Reshaping a nanobody against a Bacteroidota transposase

The target was a transposase from Bacteroidota, possibly a single domain of it: MSKRALKTYISKLPKKALEEQILELYEKFPAVKTYYDFAFNPKEDKLIQDAKAKIANEYFPLKRKRPKARRSVAQKFLKHFIKLGVDPHLVADVMCYNLEIALTFSMDKNVPDSFFRSMLNSFNELIQYTSVQGILPEFKERILKIYTDTQKQRWLFDDEFSKGLDIIDLD

The starting binder was a nanobody of 113 residues: DVQLQASGGGSVQAGGSLRLSCVASQNISRMRLVGWYRQVPGSQRERVALIFRDIPRYAGSVEGRFTISRDNAKNSIYLQMNNLKPEDSAVYYCRAKGSGSYWGQGTQVTVSS

Here is the predicted structure of the unmutated complex.
Amino acid sequence: MSKRALKTYISKLPKKALEEQILELYEKFPAVKTYYDFAFNPKEDKLIQDAKAKIANEYFPLKRKRPKARRSVAQKFLKHFIKLGVDPHLVADVMCYNLEIALTFSMDKNVPDSFFRSMLNSFNELIQYTSVQGILPEFKERILKIYTDTQKQRWLFDDEFSKGLDIIDLD
Amino acid sequence: DVQLQASGGGSVQAGGSLRLSCVASQNISRMRLVGWYRQVPGSQRERVALIFRDIPRYAGSVEGRFTISRDNAKNSIYLQMNNLKPEDSAVYYCRAKGSGSYWGQGTQVTVSS
Repeated sequence: MSKRALKTYISKLPKKALEEQILELYEKFPAVKTYYDFAFNPKEDKLIQDAKAKIANEYFPLKRKRPKARRSVAQKFLKHFIKLGVDPHLVADVMCYNLEIALTFSMDKNVPDSFFRSMLNSFNELIQYTSVQGILPEFKERILKIYTDTQKQRWLFDDEFSKGLDIIDLD
Repeated sequence: DVQLQASGGGSVQAGGSLRLSCVASQNISRMRLVGWYRQVPGSQRERVALIFRDIPRYAGSVEGRFTISRDNAKNSIYLQMNNLKPEDSAVYYCRAKGSGSYWGQGTQVTVSS
């Protein structure tokens, strides 16, 4: 079933029926509830703090177990925040945080080559996102510091990391 | 090379408070990870409280009782320990990690009951 079929159905409903349907979706589906609760009472700082804590727990867990270092945890949070319409500055902050904690984790650990590939993808995503959102100048210094740190640690794919910088319009 | 000096340990009765300090020999503002660990003889060193950048996290056994903080101007890391329990008795070590990974030499905390 398609977006077109849904559009046809809802275009025939009076305003009151549309309101009742939205309220029914809100009550029945947690994802819809979360979306509207955020729209009317956005506690973005708390949401970001909780995400950062869970991302950090992947690399520096407080319980007595080995780090899982699952890069997908940050990716899932970021995807969710973008879908919710979280302030782009906060999304970019989490993107930087994810790269910064990966740098801190890997500085004295052997990591597989796929780790560096995944972080390269995250780095390119950060640059693309900040560029598209029109906030790249505000994150330029932090992005360059991340790049410099990858260089200092001799991360794989340095040529590809440096090409990402070519997108940054420095004037 | 960064040297960390931990202090503020001592003996206290259960329910008491202590404040640990860790002073770095160099600027720690670039150390993205700071924290406090503890070790009981014969056991592995365990994580007590960590800050990555500006987000503190605590082990479940100390949450609500301990508060970690950092003061970059004083090159210092602190652990405020309230409502201490005998189970909190250990050698406490501070840590700073960023461009390098550094440990303090430890300070003994003893909680009697």

The site combined helical target residues, including K52, A53, A56, Y97, E100 and T104, with loop residues around F60, L62 and D108. The nanobody approached it mainly through CDR2, helped by CDR1, CDR3 and framework residue R47. Numbering here runs sequentially along each chain, without an antibody scheme, and replacements always refer to the binder. Every structure and every effect on binding was computed by a prediction model, not measured.

After L50→F and R53→I in CDR2 and R95→Y in CDR3, the binder was predicted to hold the target far more loosely than the starting design, the running best. F50 reached target A56, while binder R57 lost its contact there and its hydrogen bond to the target's F60 backbone. I53 lay against target Y97 and E100 but could not keep arginine's salt bridge to E100, and Y95 made no lasting contact. The lost polar bonds may have outweighed the added packing.

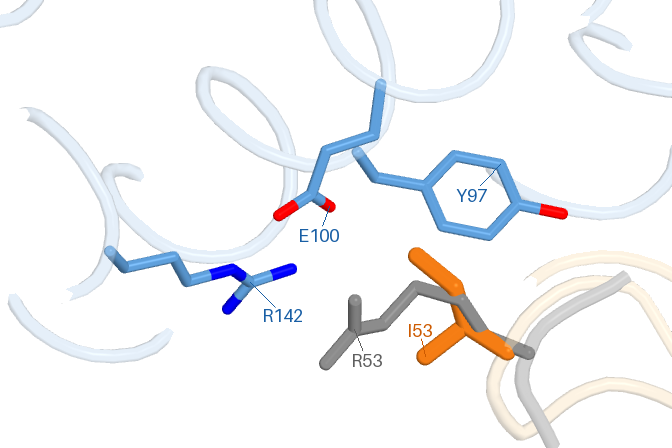
R53→I beside target Y97, E100 and R142, with the old side chain gray, the new one orange and target residues blue. The close-ups each come from a single predicted structure, whose polar contacts are dashed; a bond that most other predictions lack is treated as absent in the text.

With R53→K alone in place, predicted binding was about the same as for the running best. Lysine kept both the packing and the salt bridge with target E100, suggesting that either long, positive side chain could serve. The running best kept its arginine.

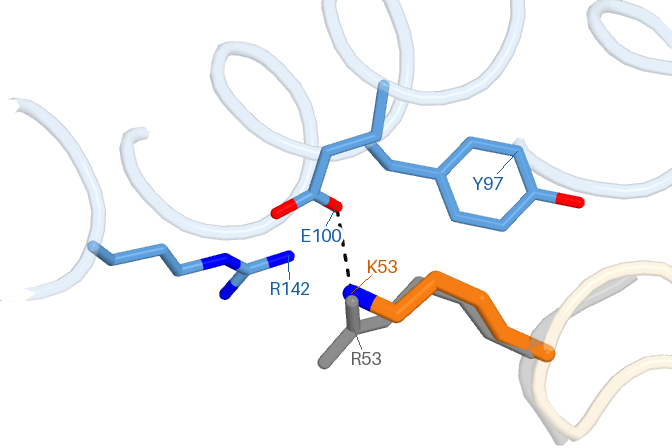
R53→K with target Y97, E100 and R142.

Bottom line on A59→Y in CDR2 and S101→V in CDR3: much poorer predicted binding. The original residues had only grazed the target, A59 at L62 and S101 at M107 and D108. The variant could not be placed reliably, and those faint contacts did not explain why.

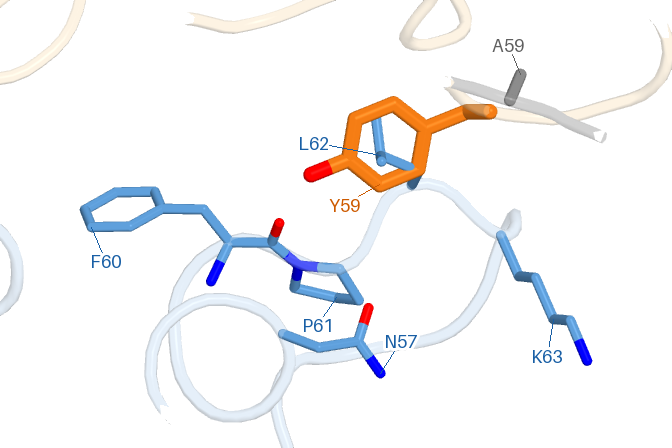
A59→Y laid onto the earlier design's pose, near target N57, F60 and L62.

After D54→N in CDR2 and S99→L in CDR3, the modelled hold was far looser than the running best's. D54 had brushed target K52, and S99 had brushed target M107. Removing a negative charge beside a lysine could have hurt, but with two changes and no dependable bound structure, the cause stayed open.

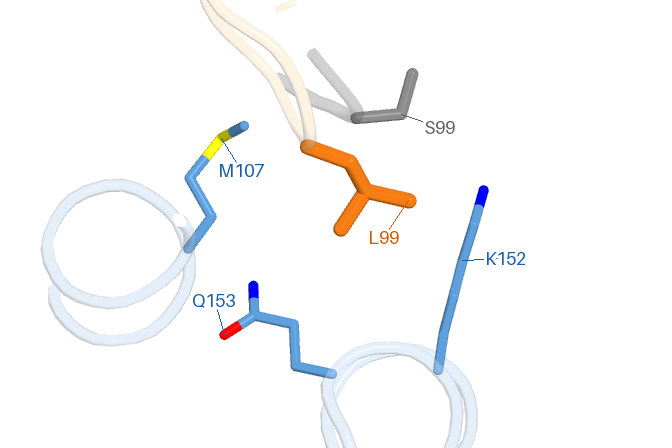
S99→L laid onto the earlier design's pose, near target M107, K152 and Q153.

With I55→V in CDR2 and S99→D in place, predicted binding was stronger, and this variant became the running best. The smaller valine still rested on target K52 and A53. D99 formed a salt bridge with target K152, despite approaching the negative D149, and binder R53 gained contact with target Y97. The new charge pair may have helped, though neither replacement was tested alone.

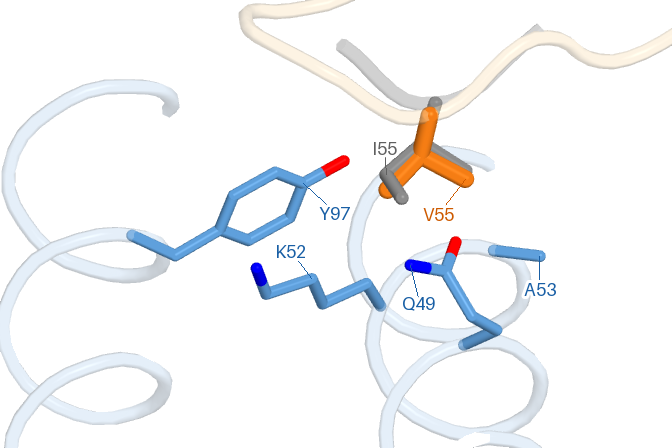
I55→V among target Q49, K52, A53 and Y97.

Bottom line on R57→F in CDR2 with K97→P and D99→K in CDR3: much poorer predicted binding. R57 had lain across target A53, A56 and L62 while hydrogen bonding to the F60 backbone, a bond phenylalanine's side chain cannot make. The other two replacements removed the charges that paired with target D108 and K152. Any of these losses could explain why no convincing complex emerged.

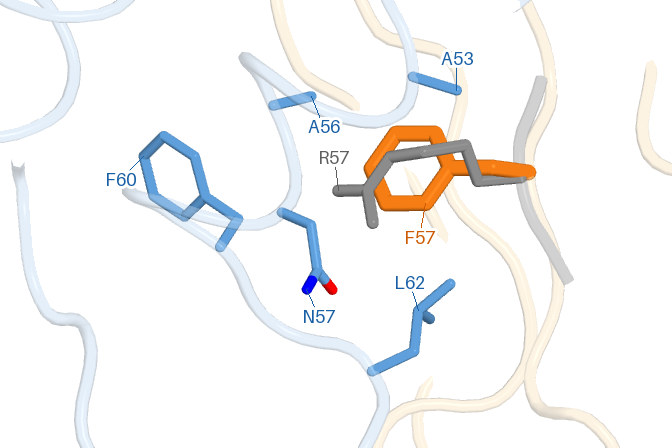
R57→F laid onto the earlier design's pose, near target A53, A56, F60 and L62.

After F52→V in CDR2 and G100→N in CDR3, the binder was expected to hold on far more loosely than the running best. The F52 ring had nestled against target Y97, E100, I101 and T104, whereas G100 had hardly met M107. The variant's placement was uncertain. Valine was plausibly too small to cover that patch, though losing a flexible glycine might also have mattered.

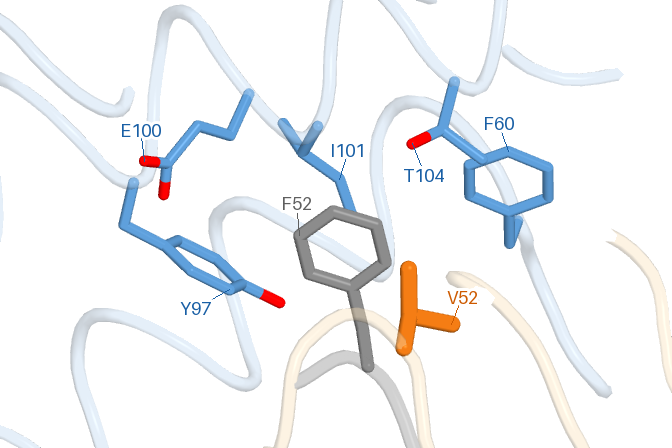
F52→V with target Y97, E100, I101 and T104.

With D54→N, R57→N and G100→A in place, predicted binding was far weaker than for the running best. D54 had by then formed a salt bridge with target K52, which neutral asparagine cannot do. At binder position 57, asparagine offered much less reach than arginine. The model found no reliable arrangement, so these effects could not be separated from the glycine replacement.

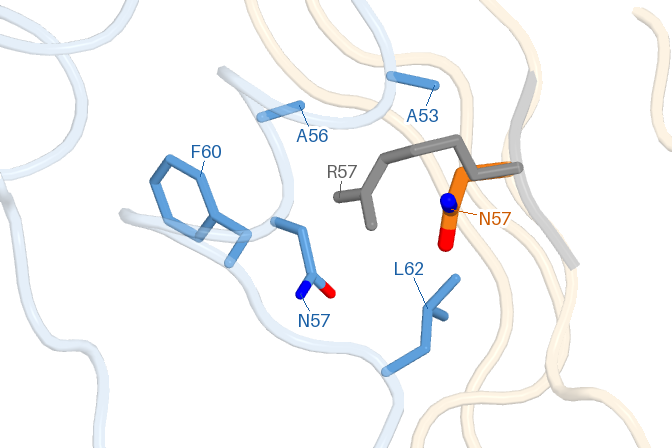
R57→N laid onto the earlier design's pose, near target A53, A56, F60 and L62.

Bottom line on S101→D alone: much poorer predicted binding. Where serine had skimmed target M107 and D108, aspartate put a negative charge close to D108. Binder K97 also lost its hydrogen bond to the target's T104 backbone. In this setting, the new charge may have unsettled the neighboring CDR3 contacts.

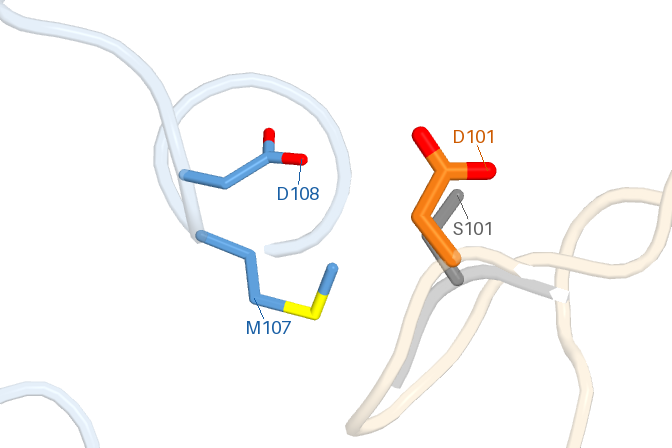
S101→D beside target M107 and D108.

After K97→Y, the binder was predicted to hold on about as tightly as the running best. Lysine had touched target T104 and M107, hydrogen bonded to the T104 backbone and formed a salt bridge with D108. Tyrosine instead lay against target F60, T104 and D108 and hydrogen bonded to D108. Binder R95 took over the salt bridge, and binder L33 reached T104. The exchanges apparently balanced, and the running best kept lysine.

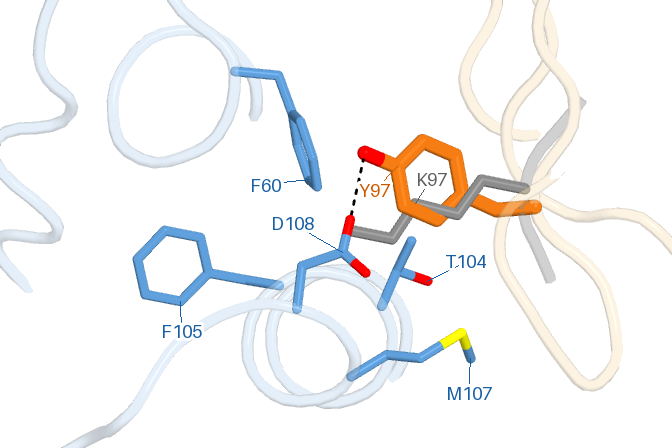
K97→Y among target F60, T104, M107 and D108.

With R57→H and the CDR3 replacement G98→I in place, modelled binding was far weaker than for the running best, and no trustworthy complex formed. Histidine may have been too short to reproduce arginine's span across target A53, A56 and L62 and its bond to the F60 backbone. G98 had scarcely contacted target M107, but a branched side chain there could have constrained the loop.

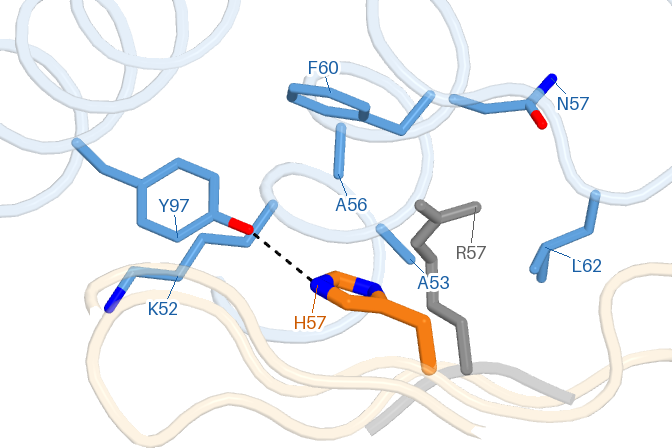
R57→H with target A53, A56, N57, F60 and L62.

Bottom line on R53→W: much poorer predicted binding. Tryptophan still touched target E100 and even hydrogen bonded to it, but the salt bridge and the contact with target Y97 were gone. Since lysine had been tolerated, the likely need here was a flexible, positive side chain, even with the target's R142 nearby.

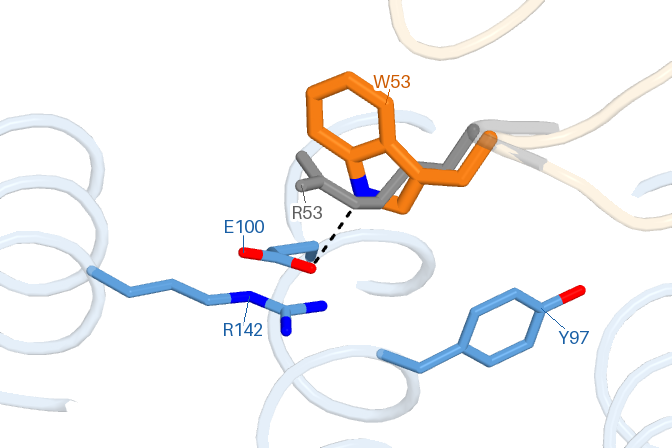
R53→W beside target Y97, E100 and R142.

After R53→H, D54→N and S101→V, the predicted hold was far looser than the running best's. Histidine is mostly uncharged at neutral pH and asparagine is neutral, so the CDR2 salt bridges to target E100 and K52 were both at risk. The variant had no well-defined placement, and the valine's share in that was unknown.

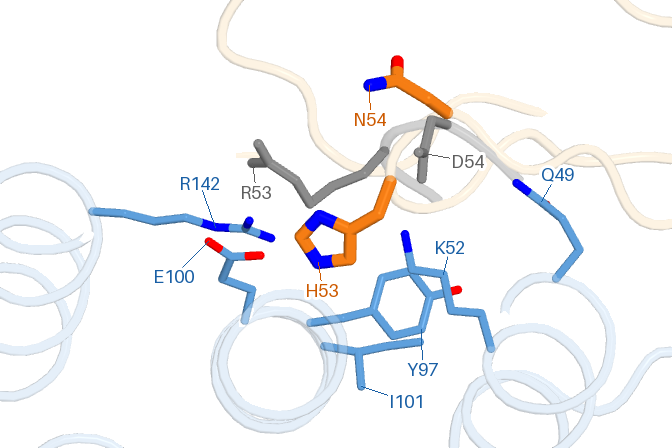
R53→H and D54→N laid onto the earlier design's pose, near target K52, Y97 and E100.

With R32→D in CDR1 in place, predicted binding was stronger, giving a new running best. Arginine had rested on target E100 and formed a salt bridge with D149, but had also sat close to the positive K145. Aspartate gave all of this up and only grazed target T104. Binder D99 no longer lay near target D149, although binder D54 now approached target D93. Relief from repulsion may have contributed, but the contacts did not fully explain the gain.

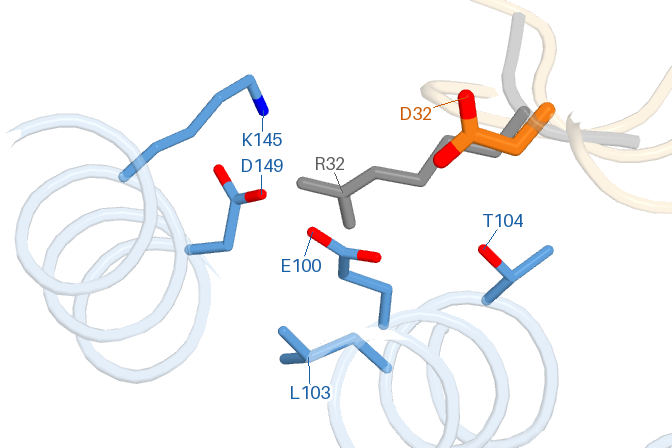
R32→D with target E100, T104, K145 and D149.

Bottom line on I28→L in CDR1, P56→A in CDR2 and S101→D: improved predicted binding, and all three were carried forward. Binder positions 28 and 56 had no lasting target contact before or after. D101 again sat near target D108, so that repulsion alone could not account for its earlier setback. The two accompanying replacements or the inherited D32 may have changed how the loops sat, but no new contact explained the result.

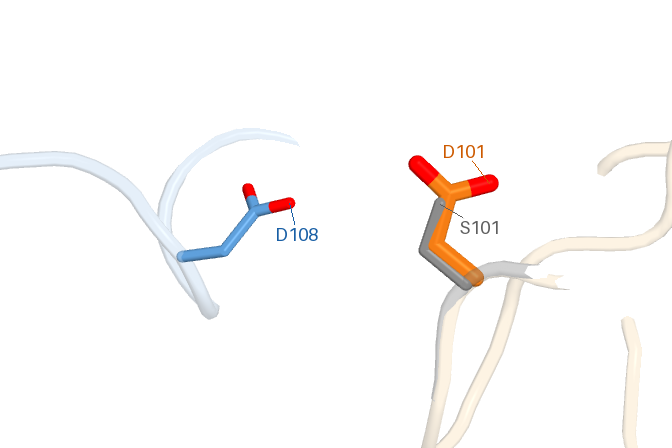
S101→D next to target D108.

After F52→L, R53→N and D99→V, the binder was predicted to hold on far more loosely than the running best, with no settled position on the target. F52 had covered target Y97, E100, I101 and T104, with a backbone hydrogen bond to Y97, and R53 had paired with E100. D99 by then only brushed target M107, which made the lost ring and positive charge the likelier causes.

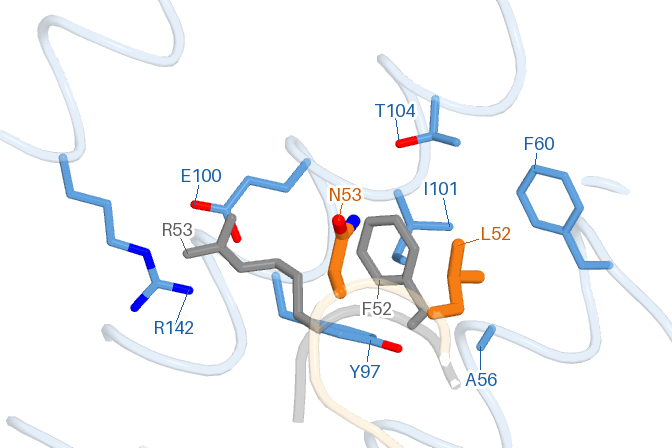
F52→L and R53→N among target Y97, E100, I101, T104 and R142.

With F52→G alone in place, computed binding was far weaker than for the running best, and the complex could not be modelled with confidence. Glycine left no side chain to cover target Y97, E100, I101 and T104, and it may also have loosened CDR2. This isolated the importance of F52 that the valine and leucine variants had suggested.

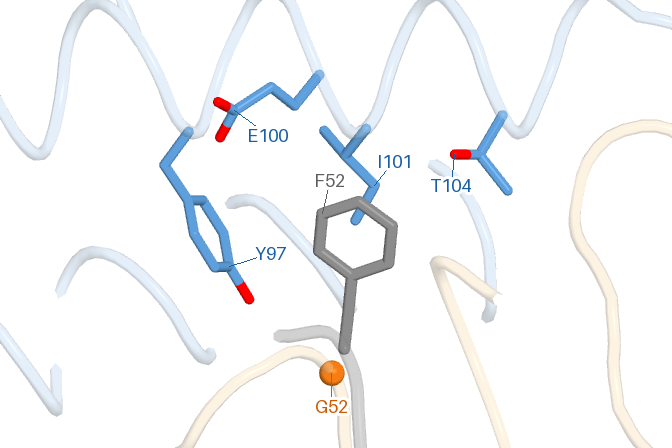
F52→G laid onto the earlier design's pose, near target Y97, E100, I101 and T104.

Bottom line on R57→M: much poorer predicted binding. Methionine still lay on target A53 and A56, but lost arginine's contact with L62 and its hydrogen bonds to target N57 and the F60 backbone. Binder R47 also lost a hydrogen bond to the target's K65 backbone. A long nonpolar chain seemed insufficient without arginine's polar tip.

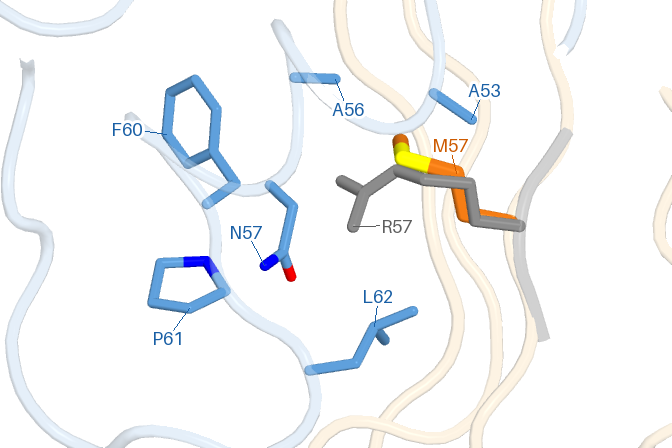
R57→M with target A53, A56, N57, F60 and L62.

The best design overall carried I28→L, R32→D, I55→V, P56→A, S99→D and S101→D. It had a confidently modelled interface and was predicted to bind far better than the starting design.

Its sequence was: DVQLQASGGGSVQAGGSLRLSCVASQNLSRMDLVGWYRQVPGSQRERVALIFRDVARYAGSVEGRFTISRDNAKNSIYLQMNNLKPEDSAVYYCRAKGDGDYWGQGTQVTVSS

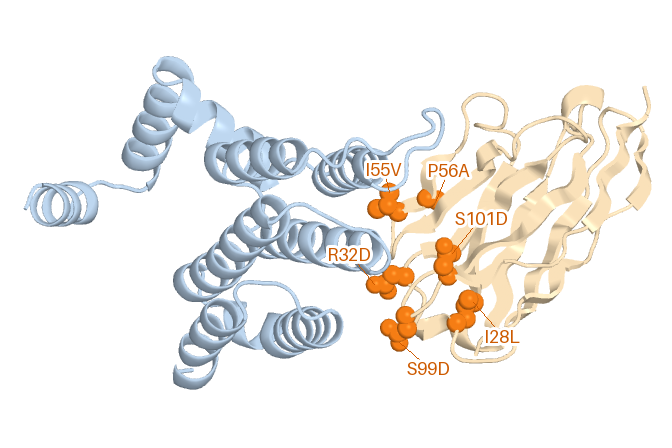
The final complex, with the target pale blue, the binder pale orange and side chains that differ from the start shown as orange spheres.

The predictions favored an interface built around CDR2. They called for phenylalanine at binder position 52 against the target's Y97, I101 and T104, arginine or lysine at 53 to pair with target E100, and arginine at 57 to lie along the helix and hydrogen bond to the target. Beside these, valine at 55 fitted against target K52 and A53. Aspartate at 54 paired with K52, although it was never replaced alone.

Around that core, binder L33 and L50 supplied nonpolar contact with target F60 and L62, while framework Q44 and R47 hydrogen bonded to the same target loop. Binder position 97 accepted lysine or tyrosine facing target D108, and position 32 did better with aspartate than arginine. Aspartates at 99 and 101 entered only alongside other changes, and the latter was costly when tried alone. Above all, the predictions argued against shrinking the side chain at 52, removing the positive charge at 53, or trading the hydrogen bonds at 57 for nonpolar contact.